# Side-chain changes in a minibinder against signal peptidase I

The starting design was an 83-residue minibinder that rested its first two helices and the loop between them against signal peptidase I. All structures and reported effects came from computational prediction, not measurement.

Target: MEITPVKMLDLPQIMAIEKSGFSEAEAGSEAAYRERIEKLADTFLVARDGAVVLGFIVGPAVGARYIEDEMFVETPTNLPRGGHQLVFTLAVSPLARHQQIGSQLLTALAEKAQADGRTSMALTCLERLIPFYERNGFINQGVANSEHAGENWYNLEKVWD

Starting design: MIEYYLRMIAEGLRSVSREEAEEHLRETKAYFERVIREAEGDPRLREALEELRERLVELGVISKEKAGSLEKFKYALRKFMSQ

Predicted starting complex, target first:
Amino acid sequence: MEITPVKMLDLPQIMAIEKSGFSEAEAGSEAAYRERIEKLADTFLVARDGAVVLGFIVGPAVGARYIEDEMFVETPTNLPRGGHQLVFTLAVSPLARHQQIGSQLLTALAEKAQADGRTSMALTCLERLIPFYERNGFINQGVANSEHAGENWYNLEKVWD
Amino acid sequence: MIEYYLRMIAEGLRSVSREEAEEHLRETKAYFERVIREAEGDPRLREALEELRERLVELGVISKEKAGSLEKFKYALRKFMSQ
Repeated sequence: MEITPVKMLDLPQIMAIEKSGFSEAEAGSEAAYRERIEKLADTFLVARDGAVVLGFIVGPAVGARYIEDEMFVETPTNLPRGGHQLVFTLAVSPLARHQQIGSQLLTALAEKAQADGRTSMALTCLERLIPFYERNGFINQGVANSEHAGENWYNLEKVWD
Repeated sequence: MIEYYLRMIAEGLRSVSREEAEEHLRETKAYFERVIREAEGDPRLREALEELRERLVELGVISKEKAGSLEKFKYALRKFMSQ
């Protein structure tokens, strides 16, 4: 298993993973993911076993410290350096047998973010995922000011030593 | 699960250049060698391998003549990846 930048040829496997984790109404569209591969290539990482995609992590590096709803309407442009790393999606294939792929993707993006001078990494997640992110060094910042599908989302943030 | 991923790889090739496809094949040679070995006894994997054949011919990675049969295609693909 290795973690590499995304390639456009990965798109069908990325869509398969996305659809496995979300309803058709909630899953990001193929067009949205194509745009993310094009605009966020520097911060879109794939865990792979050769030709097989096992999982991915994607998000923009921006001036804002936390995710905002408008970022899902129009994909931000990455800052070349500095700012904050955000995570739009962390997803692992249900068919993957490797444990800790999600944690390895988080580590890889955080390392890249540190190398690029970002000062933190942040995301929103459902309540049931908070323990997973806490084990990965994130601190729960409380309920986010957005509600999706009638559920509360929480801001989680990792700041480097 | 090899057939499932091969179909998605073949679909992904619709979105890339010949050069990107060639690089991917060389980088992931072990996977495609396994596909070729296992296709003998697996009709669904053979179908997926036919899809790959079509994509690589469309891209010009393997000539139509060298891909004139599945057996010729398997040979040509191995030879290509060994370069």

In binder helix 1, Tyr4 lay against target Leu95, Tyr5 against Val52, Met8 against Pro12 and Gln13, and Glu11 against Pro12. The binder's loop residue Val16 met target Leu9. In helix 2, His24 spanned target Leu9 and Ala51, Thr28 covered Gly50 and Ala51, Tyr31 touched Ala51, and Glu27 formed a salt bridge with Lys7.

## 1. Y5V and M8R

Binder Tyr5 had touched target Val52, and binder Met8 the target helix at Pro12 and Gln13. With both changes applied, predicted binding was greatly reduced. No reliable pose emerged. Valine may have been too short, or charged arginine ill suited to the proline ring.

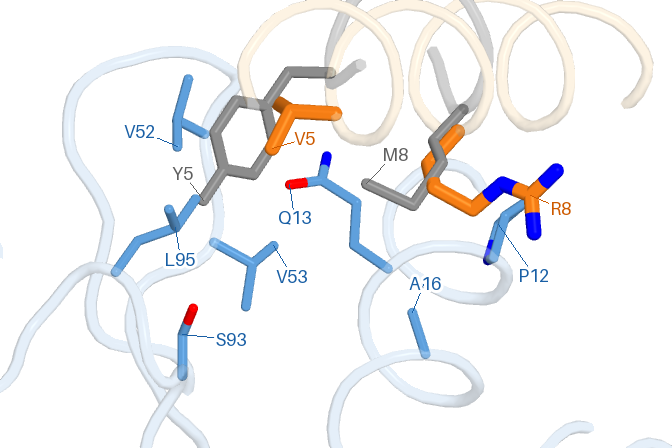
Y5V and M8R near target Pro12, Gln13 and Val52, with old side chains gray, new ones orange and target residues blue. The close-ups each come from a single predicted structure, whose polar contacts are dashed; a bond that most other predictions lack is treated as absent in the text.

## 2. S15A and Y31W

Binder Ser15 had grazed target Met8 and Arg34, while Tyr31 lay on target Ala51. Given these changes, the starting design was predicted to be outperformed, and both were carried forward. Ala15 kept the same faint contacts, whereas Trp31 covered target Val52 as well as Ala51. The larger ring plausibly buried more of this nonpolar patch, although alanine may also have steadied helix 1.

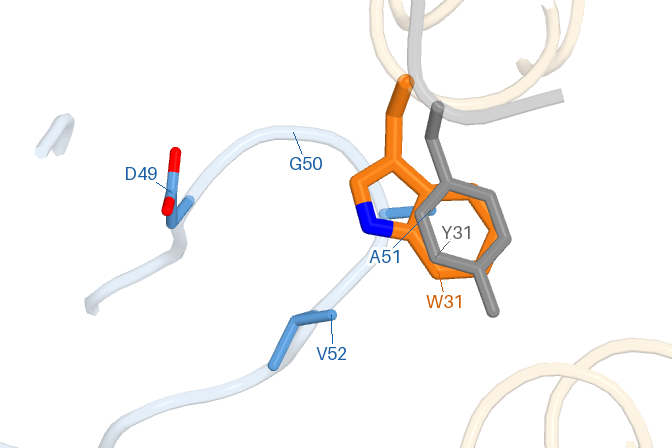
Y31W beside target Gly50, Ala51 and Val52.

## 3. A15P and V16T

Binder Ala15 had skimmed target Met8 and Arg34, and Val16 had rested on target Met8 and Leu9. This mutant was predicted to bind far more weakly than the best design so far. Its placement was uncertain. Proline may have distorted the helix end, or threonine put a hydroxyl against nonpolar side chains.

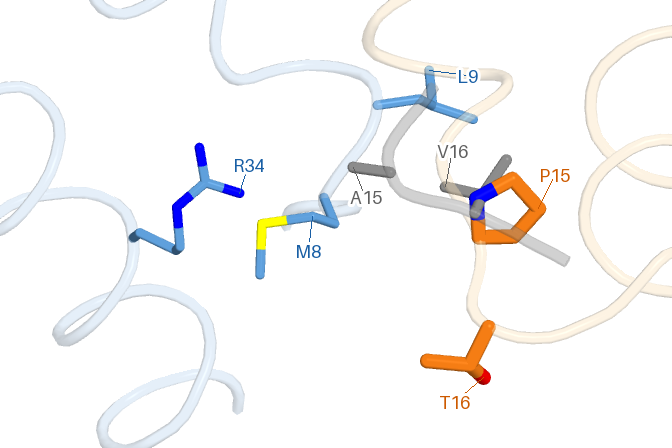
A15P and V16T overlaid on the earlier pose, near target Met8, Leu9 and Arg34.

## 4. Y5M and E11L

Binder Tyr5 and Glu11 had contacted target Val52 and Pro12, respectively. With these replaced, modelled binding fell sharply. No dependable interface remained. Flexible methionine perhaps substituted poorly for a flat ring, though the loss of glutamate could also have mattered.

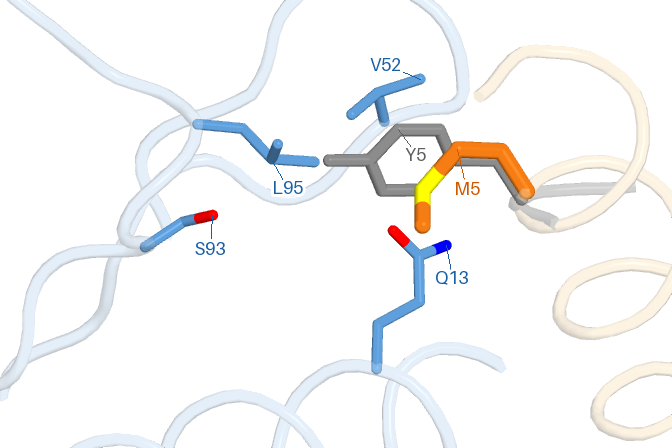
Y5M near target Gln13, Val52 and Leu95.

## 5. M1Q and A15G

Binder Met1 had leaned on target Leu95, and Ala15 had brushed target Met8 and Arg34. After these changes, the best design so far was roughly matched in predicted binding, and neither was kept. Gln1 made no lasting contact and Gly15 only grazed target Met8, suggesting that the lost contacts contributed little.

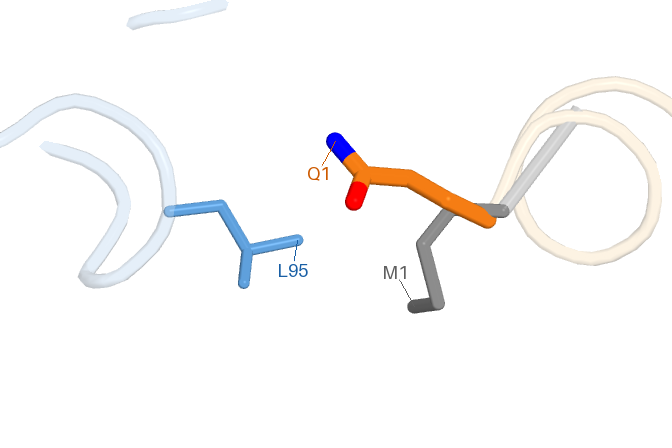
M1Q beside target Leu95.

## 6. Y5F and L13N

Binder Tyr5 had met target Val52, while Leu13 had no consistent target partner. The mutant was expected to bind much more weakly. It could not be placed reliably. The tyrosine hydroxyl may have mattered, or polar asparagine may have disturbed the binder's own packing.

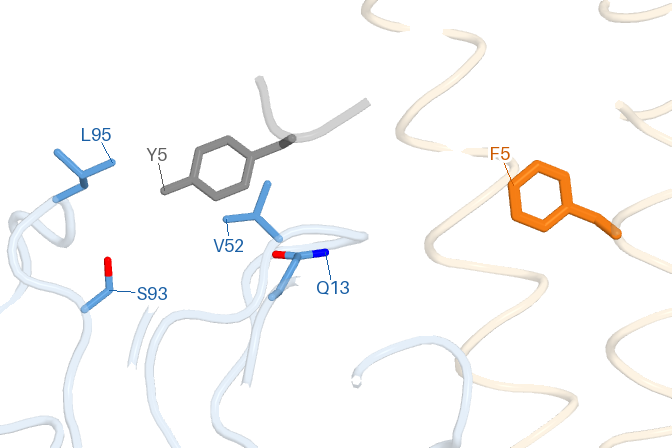
Y5F overlaid on the earlier pose, near target Gln13, Val52 and Ser93.

## 7. M8R and I9L

Binder Met8 had covered target Pro12 and Gln13, and Ile9 had touched target Ala51. With both changed, computed binding dropped steeply. The pose was unresolved, as in the other M8R mutant. This cast suspicion on arginine, although it was never tested alone.

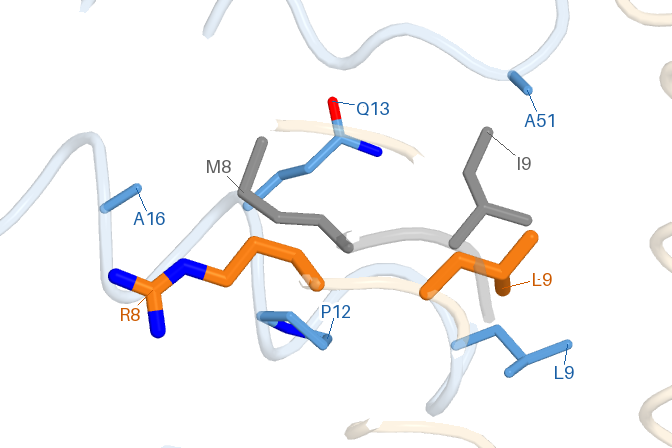
M8R and I9L near target Pro12, Gln13 and Ala51.

## 8. L13A and A15F

Binder Leu13 had lacked a regular target contact, and Ala15 had lightly touched target Met8 and Arg34. Against this mutant, the best design so far remained much the better predicted binder. No clear docking emerged. Phenylalanine may have crowded the interface edge, or alanine left a cavity in the binder.

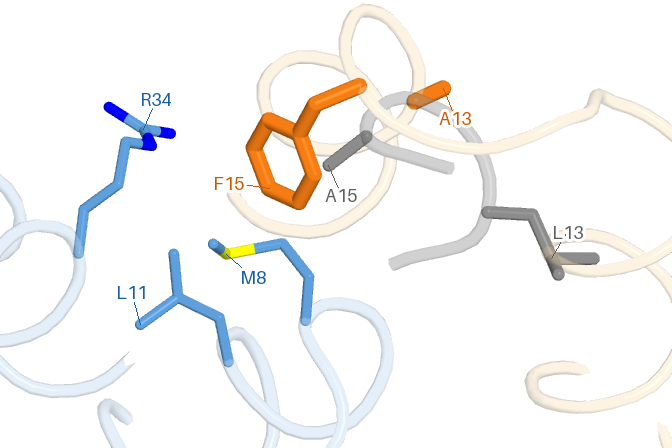
L13A and A15F near target Met8, Leu11 and Arg34.

## 9. M8I and W31Y

Binder Met8 had lain over target Pro12 and Gln13, and Trp31 over target Ala51 and Val52. This mutant was modelled as binding far more weakly. It had no trustworthy pose. Because the starting design had docked with Tyr31, branched isoleucine probably contributed, perhaps fitting less well than pliable methionine.

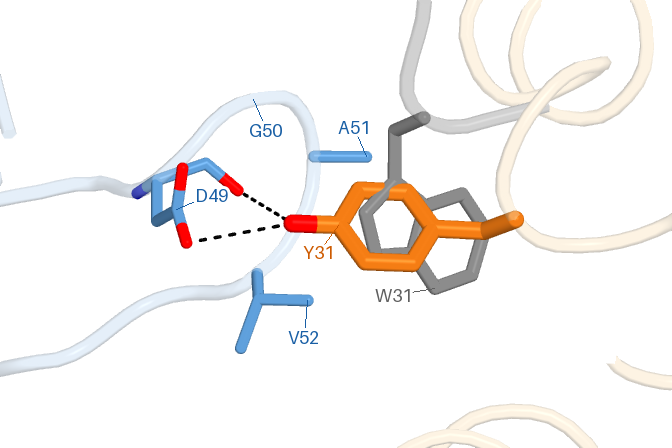
W31Y beside target Gly50, Ala51 and Val52.

## 10. Y5W and L13I

Binder Tyr5 had rested on target Val52, whereas Leu13 had no stable target contact. With these changes applied, predicted binding was much reduced. Yet Trp5 reached target Val52 and Leu95, and Ile13 grazed target Leu9. The contacts did not explain the loss.

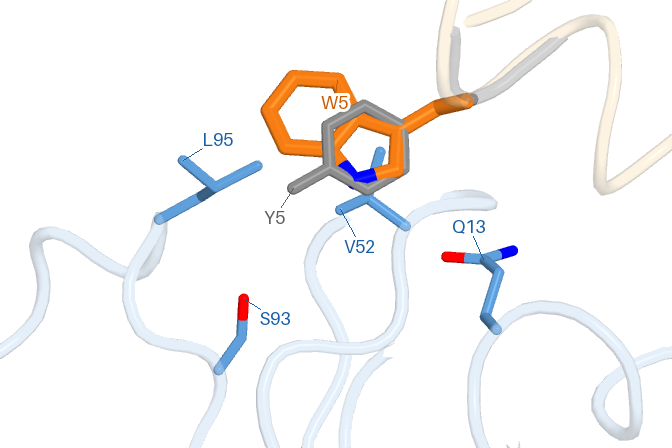
Y5W near target Gln13, Val52 and Leu95.

## 11. E27S and W31Y

Binder Glu27 had paired with target Lys7, and Trp31 had covered target Ala51 and Val52. Once both were replaced, the best design so far stayed far ahead in expected binding. The mutant's position was uncertain. Uncharged serine could not form the salt bridge, and the smaller ring likely compounded that loss.

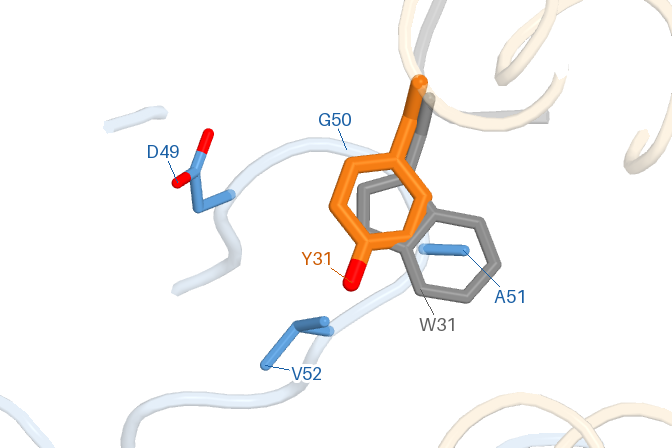
W31Y overlaid on the earlier pose, beside target Ala51 and Val52.

## 12. Y5F and M8L

Binder Tyr5 had contacted target Val52, and binder Met8 had met target Pro12 and Gln13. The mutant was computed to bind far more weakly. These conservative changes left no credible pose, suggesting a need for the tyrosine hydroxyl, the unbranched methionine chain, or both.

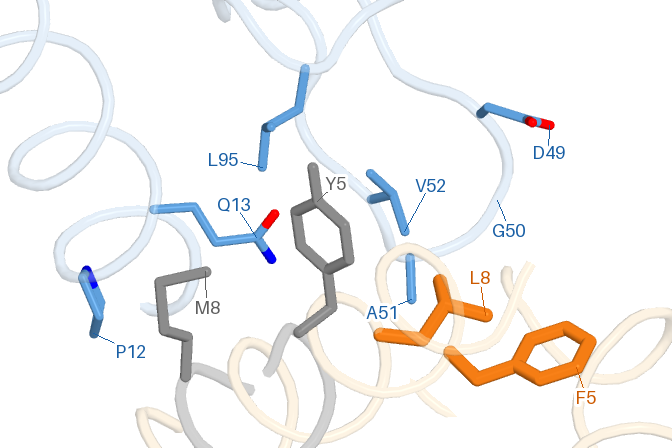
Y5F and M8L overlaid on the earlier pose, near target Pro12, Gln13 and Val52.

## 13. Y4V and H24L

Binder Tyr4 had touched target Leu95, and His24 had bridged target Leu9 and Ala51. With both rings removed, modelled binding was greatly diminished. No interface could be assigned reliably. Branched aliphatic side chains may have lacked the reach or flat shape needed at either position.

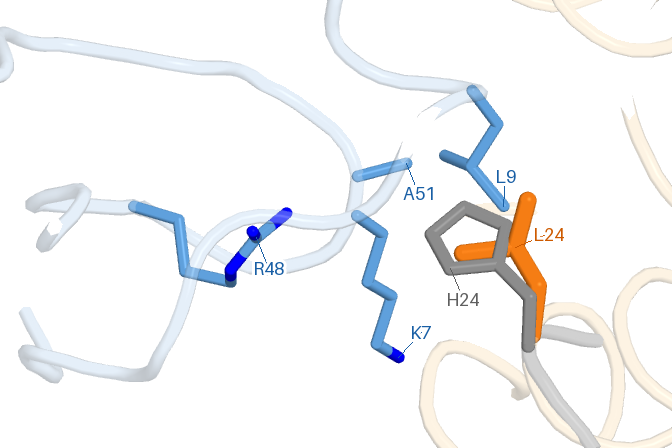
H24L overlaid on the earlier pose, near target Lys7, Leu9 and Ala51.

## 14. Y4H and H24Q

These changes again replaced binder Tyr4, on target Leu95, and binder His24, on target Leu9 and Ala51. The best design so far was predicted to remain much the stronger binder. The mutant found no definite pose, possibly because polar replacements suited those nonpolar partners poorly.

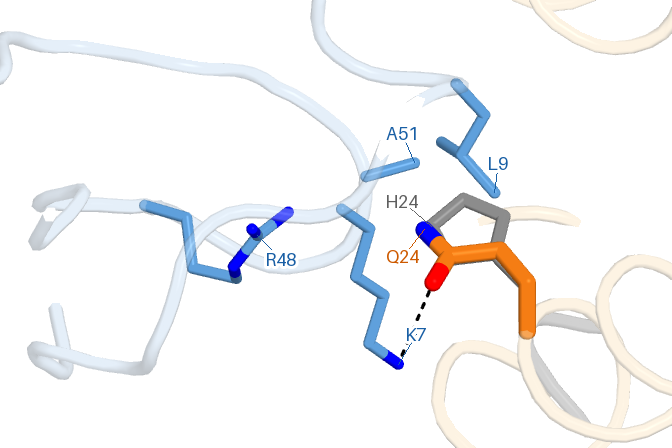
H24Q near target Lys7, Leu9 and Ala51.

## 15. I9N and F32Y

Binder Ile9 and Phe32 had both pressed against target Ala51. This mutant was expected to bind far more weakly. Its docking was unresolved. Both changes added polar groups near a methyl side chain, where burial without hydrogen-bond partners was probably costly.

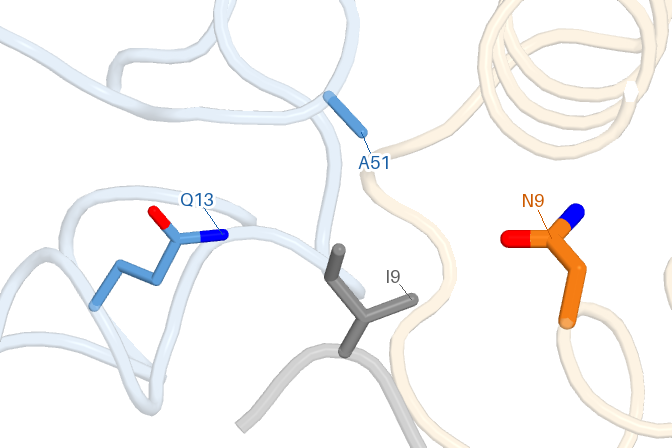
I9N overlaid on the earlier pose, near target Gln13 and Ala51.

## 16. I9V and H24F

Binder Ile9 had touched target Ala51, and His24 had spanned target Leu9 and Ala51. With these changes applied, predicted binding was enhanced, and both were carried forward. Phe24 contacted target Lys7, Leu9 and Ala51, while Val9 only brushed target Gln13 and Ala51. Binder Tyr5 also gained target Gln13, and Trp31 gained target Gly50. The nonpolar ring plausibly suited this patch, and the smaller valine may have let the helices settle closer.

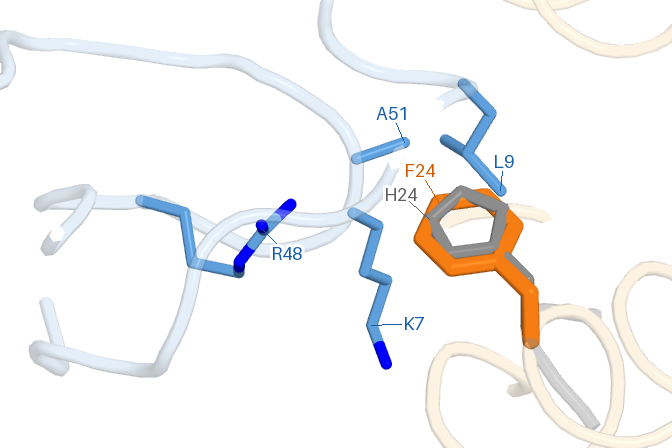
H24F near target Lys7, Leu9 and Ala51.

## 17. F24L and W31V

Binder Phe24 had lain against target Lys7, Leu9 and Ala51, and Trp31 across target Gly50, Ala51 and Val52. Set against this mutant, the best design so far kept a large lead in predicted binding. No convincing pose remained, presumably because smaller side chains could not cover the same surface.

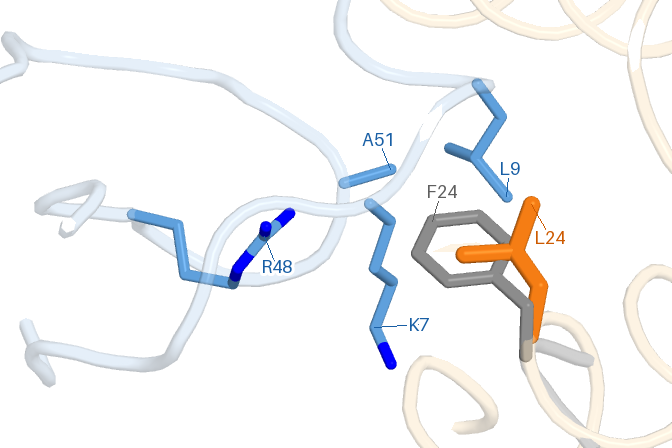
F24L overlaid on the earlier pose, near target Lys7, Leu9 and Ala51.

## 18. G12A and L13E

Binder Gly12 had skimmed target Leu9 and Pro12, and Leu13 had just reached target Leu9. The mutant was predicted to bind much more weakly. Its placement was unreliable. An added methyl may have crowded the target helix, or glutamate brought charge into nonpolar surroundings.

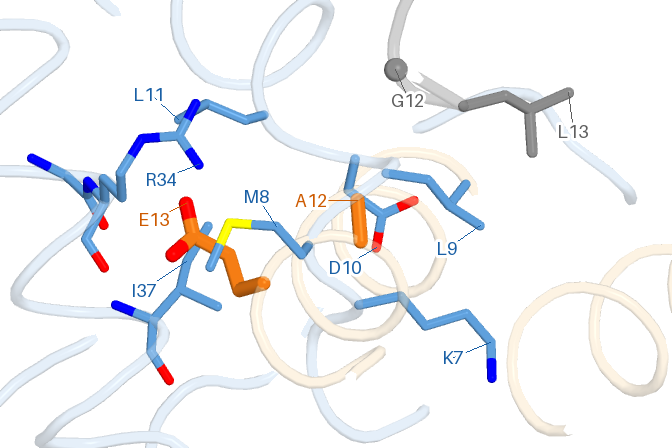
G12A and L13E overlaid on the earlier pose, near target Met8, Leu9 and Asp10.

## What the target wants from a binder

The best design overall was mutant 16, carrying I9V, S15A, H24F and Y31W. It had a confidently modelled interface and was predicted to bind far better than the starting design.

Final design: MIEYYLRMVAEGLRAVSREEAEEFLRETKAWFERVIREAEGDPRLREALEELRERLVELGVISKEKAGSLEKFKYALRKFMSQ

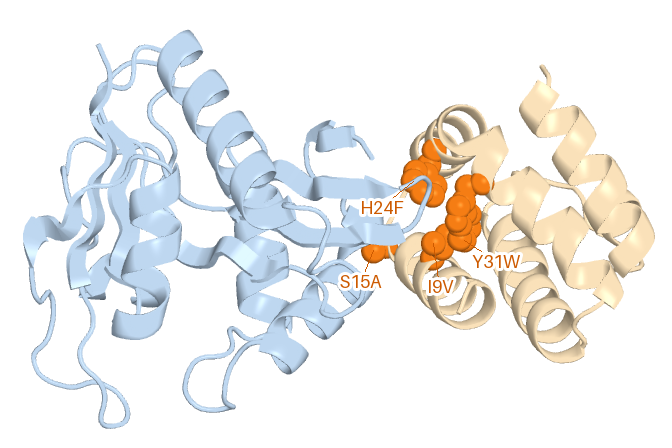
The final complex, with the target pale blue, the binder pale orange and side chains that differ from the start as orange spheres.

The predictions favored broad aromatic rings on binder helix 2: Phe24 against target Lys7, Leu9 and Ala51, and Trp31 across target Gly50 to Val52. Between them, Glu27 supplied a negative charge for target Lys7, and compact Thr28 fitted against target Gly50 and Ala51. Elsewhere they favored keeping binder Tyr5 on target Gln13 and Val52, flexible Met8 and Glu11 on target Pro12, and nonpolar Val16 on target Met8 and Leu9. Small residues at binder positions 12 and 15 and aliphatic ones at 9 and 13 completed the preferred pattern.

The predictions disfavored mutants that replaced binder Tyr5 or Met8, even conservatively, removed the rings at 4, 24 or 31, added polarity near target Leu9 or Ala51, or put proline or phenylalanine at binder position 15. Because every mutant carried two changes, these single-position preferences remained inferences.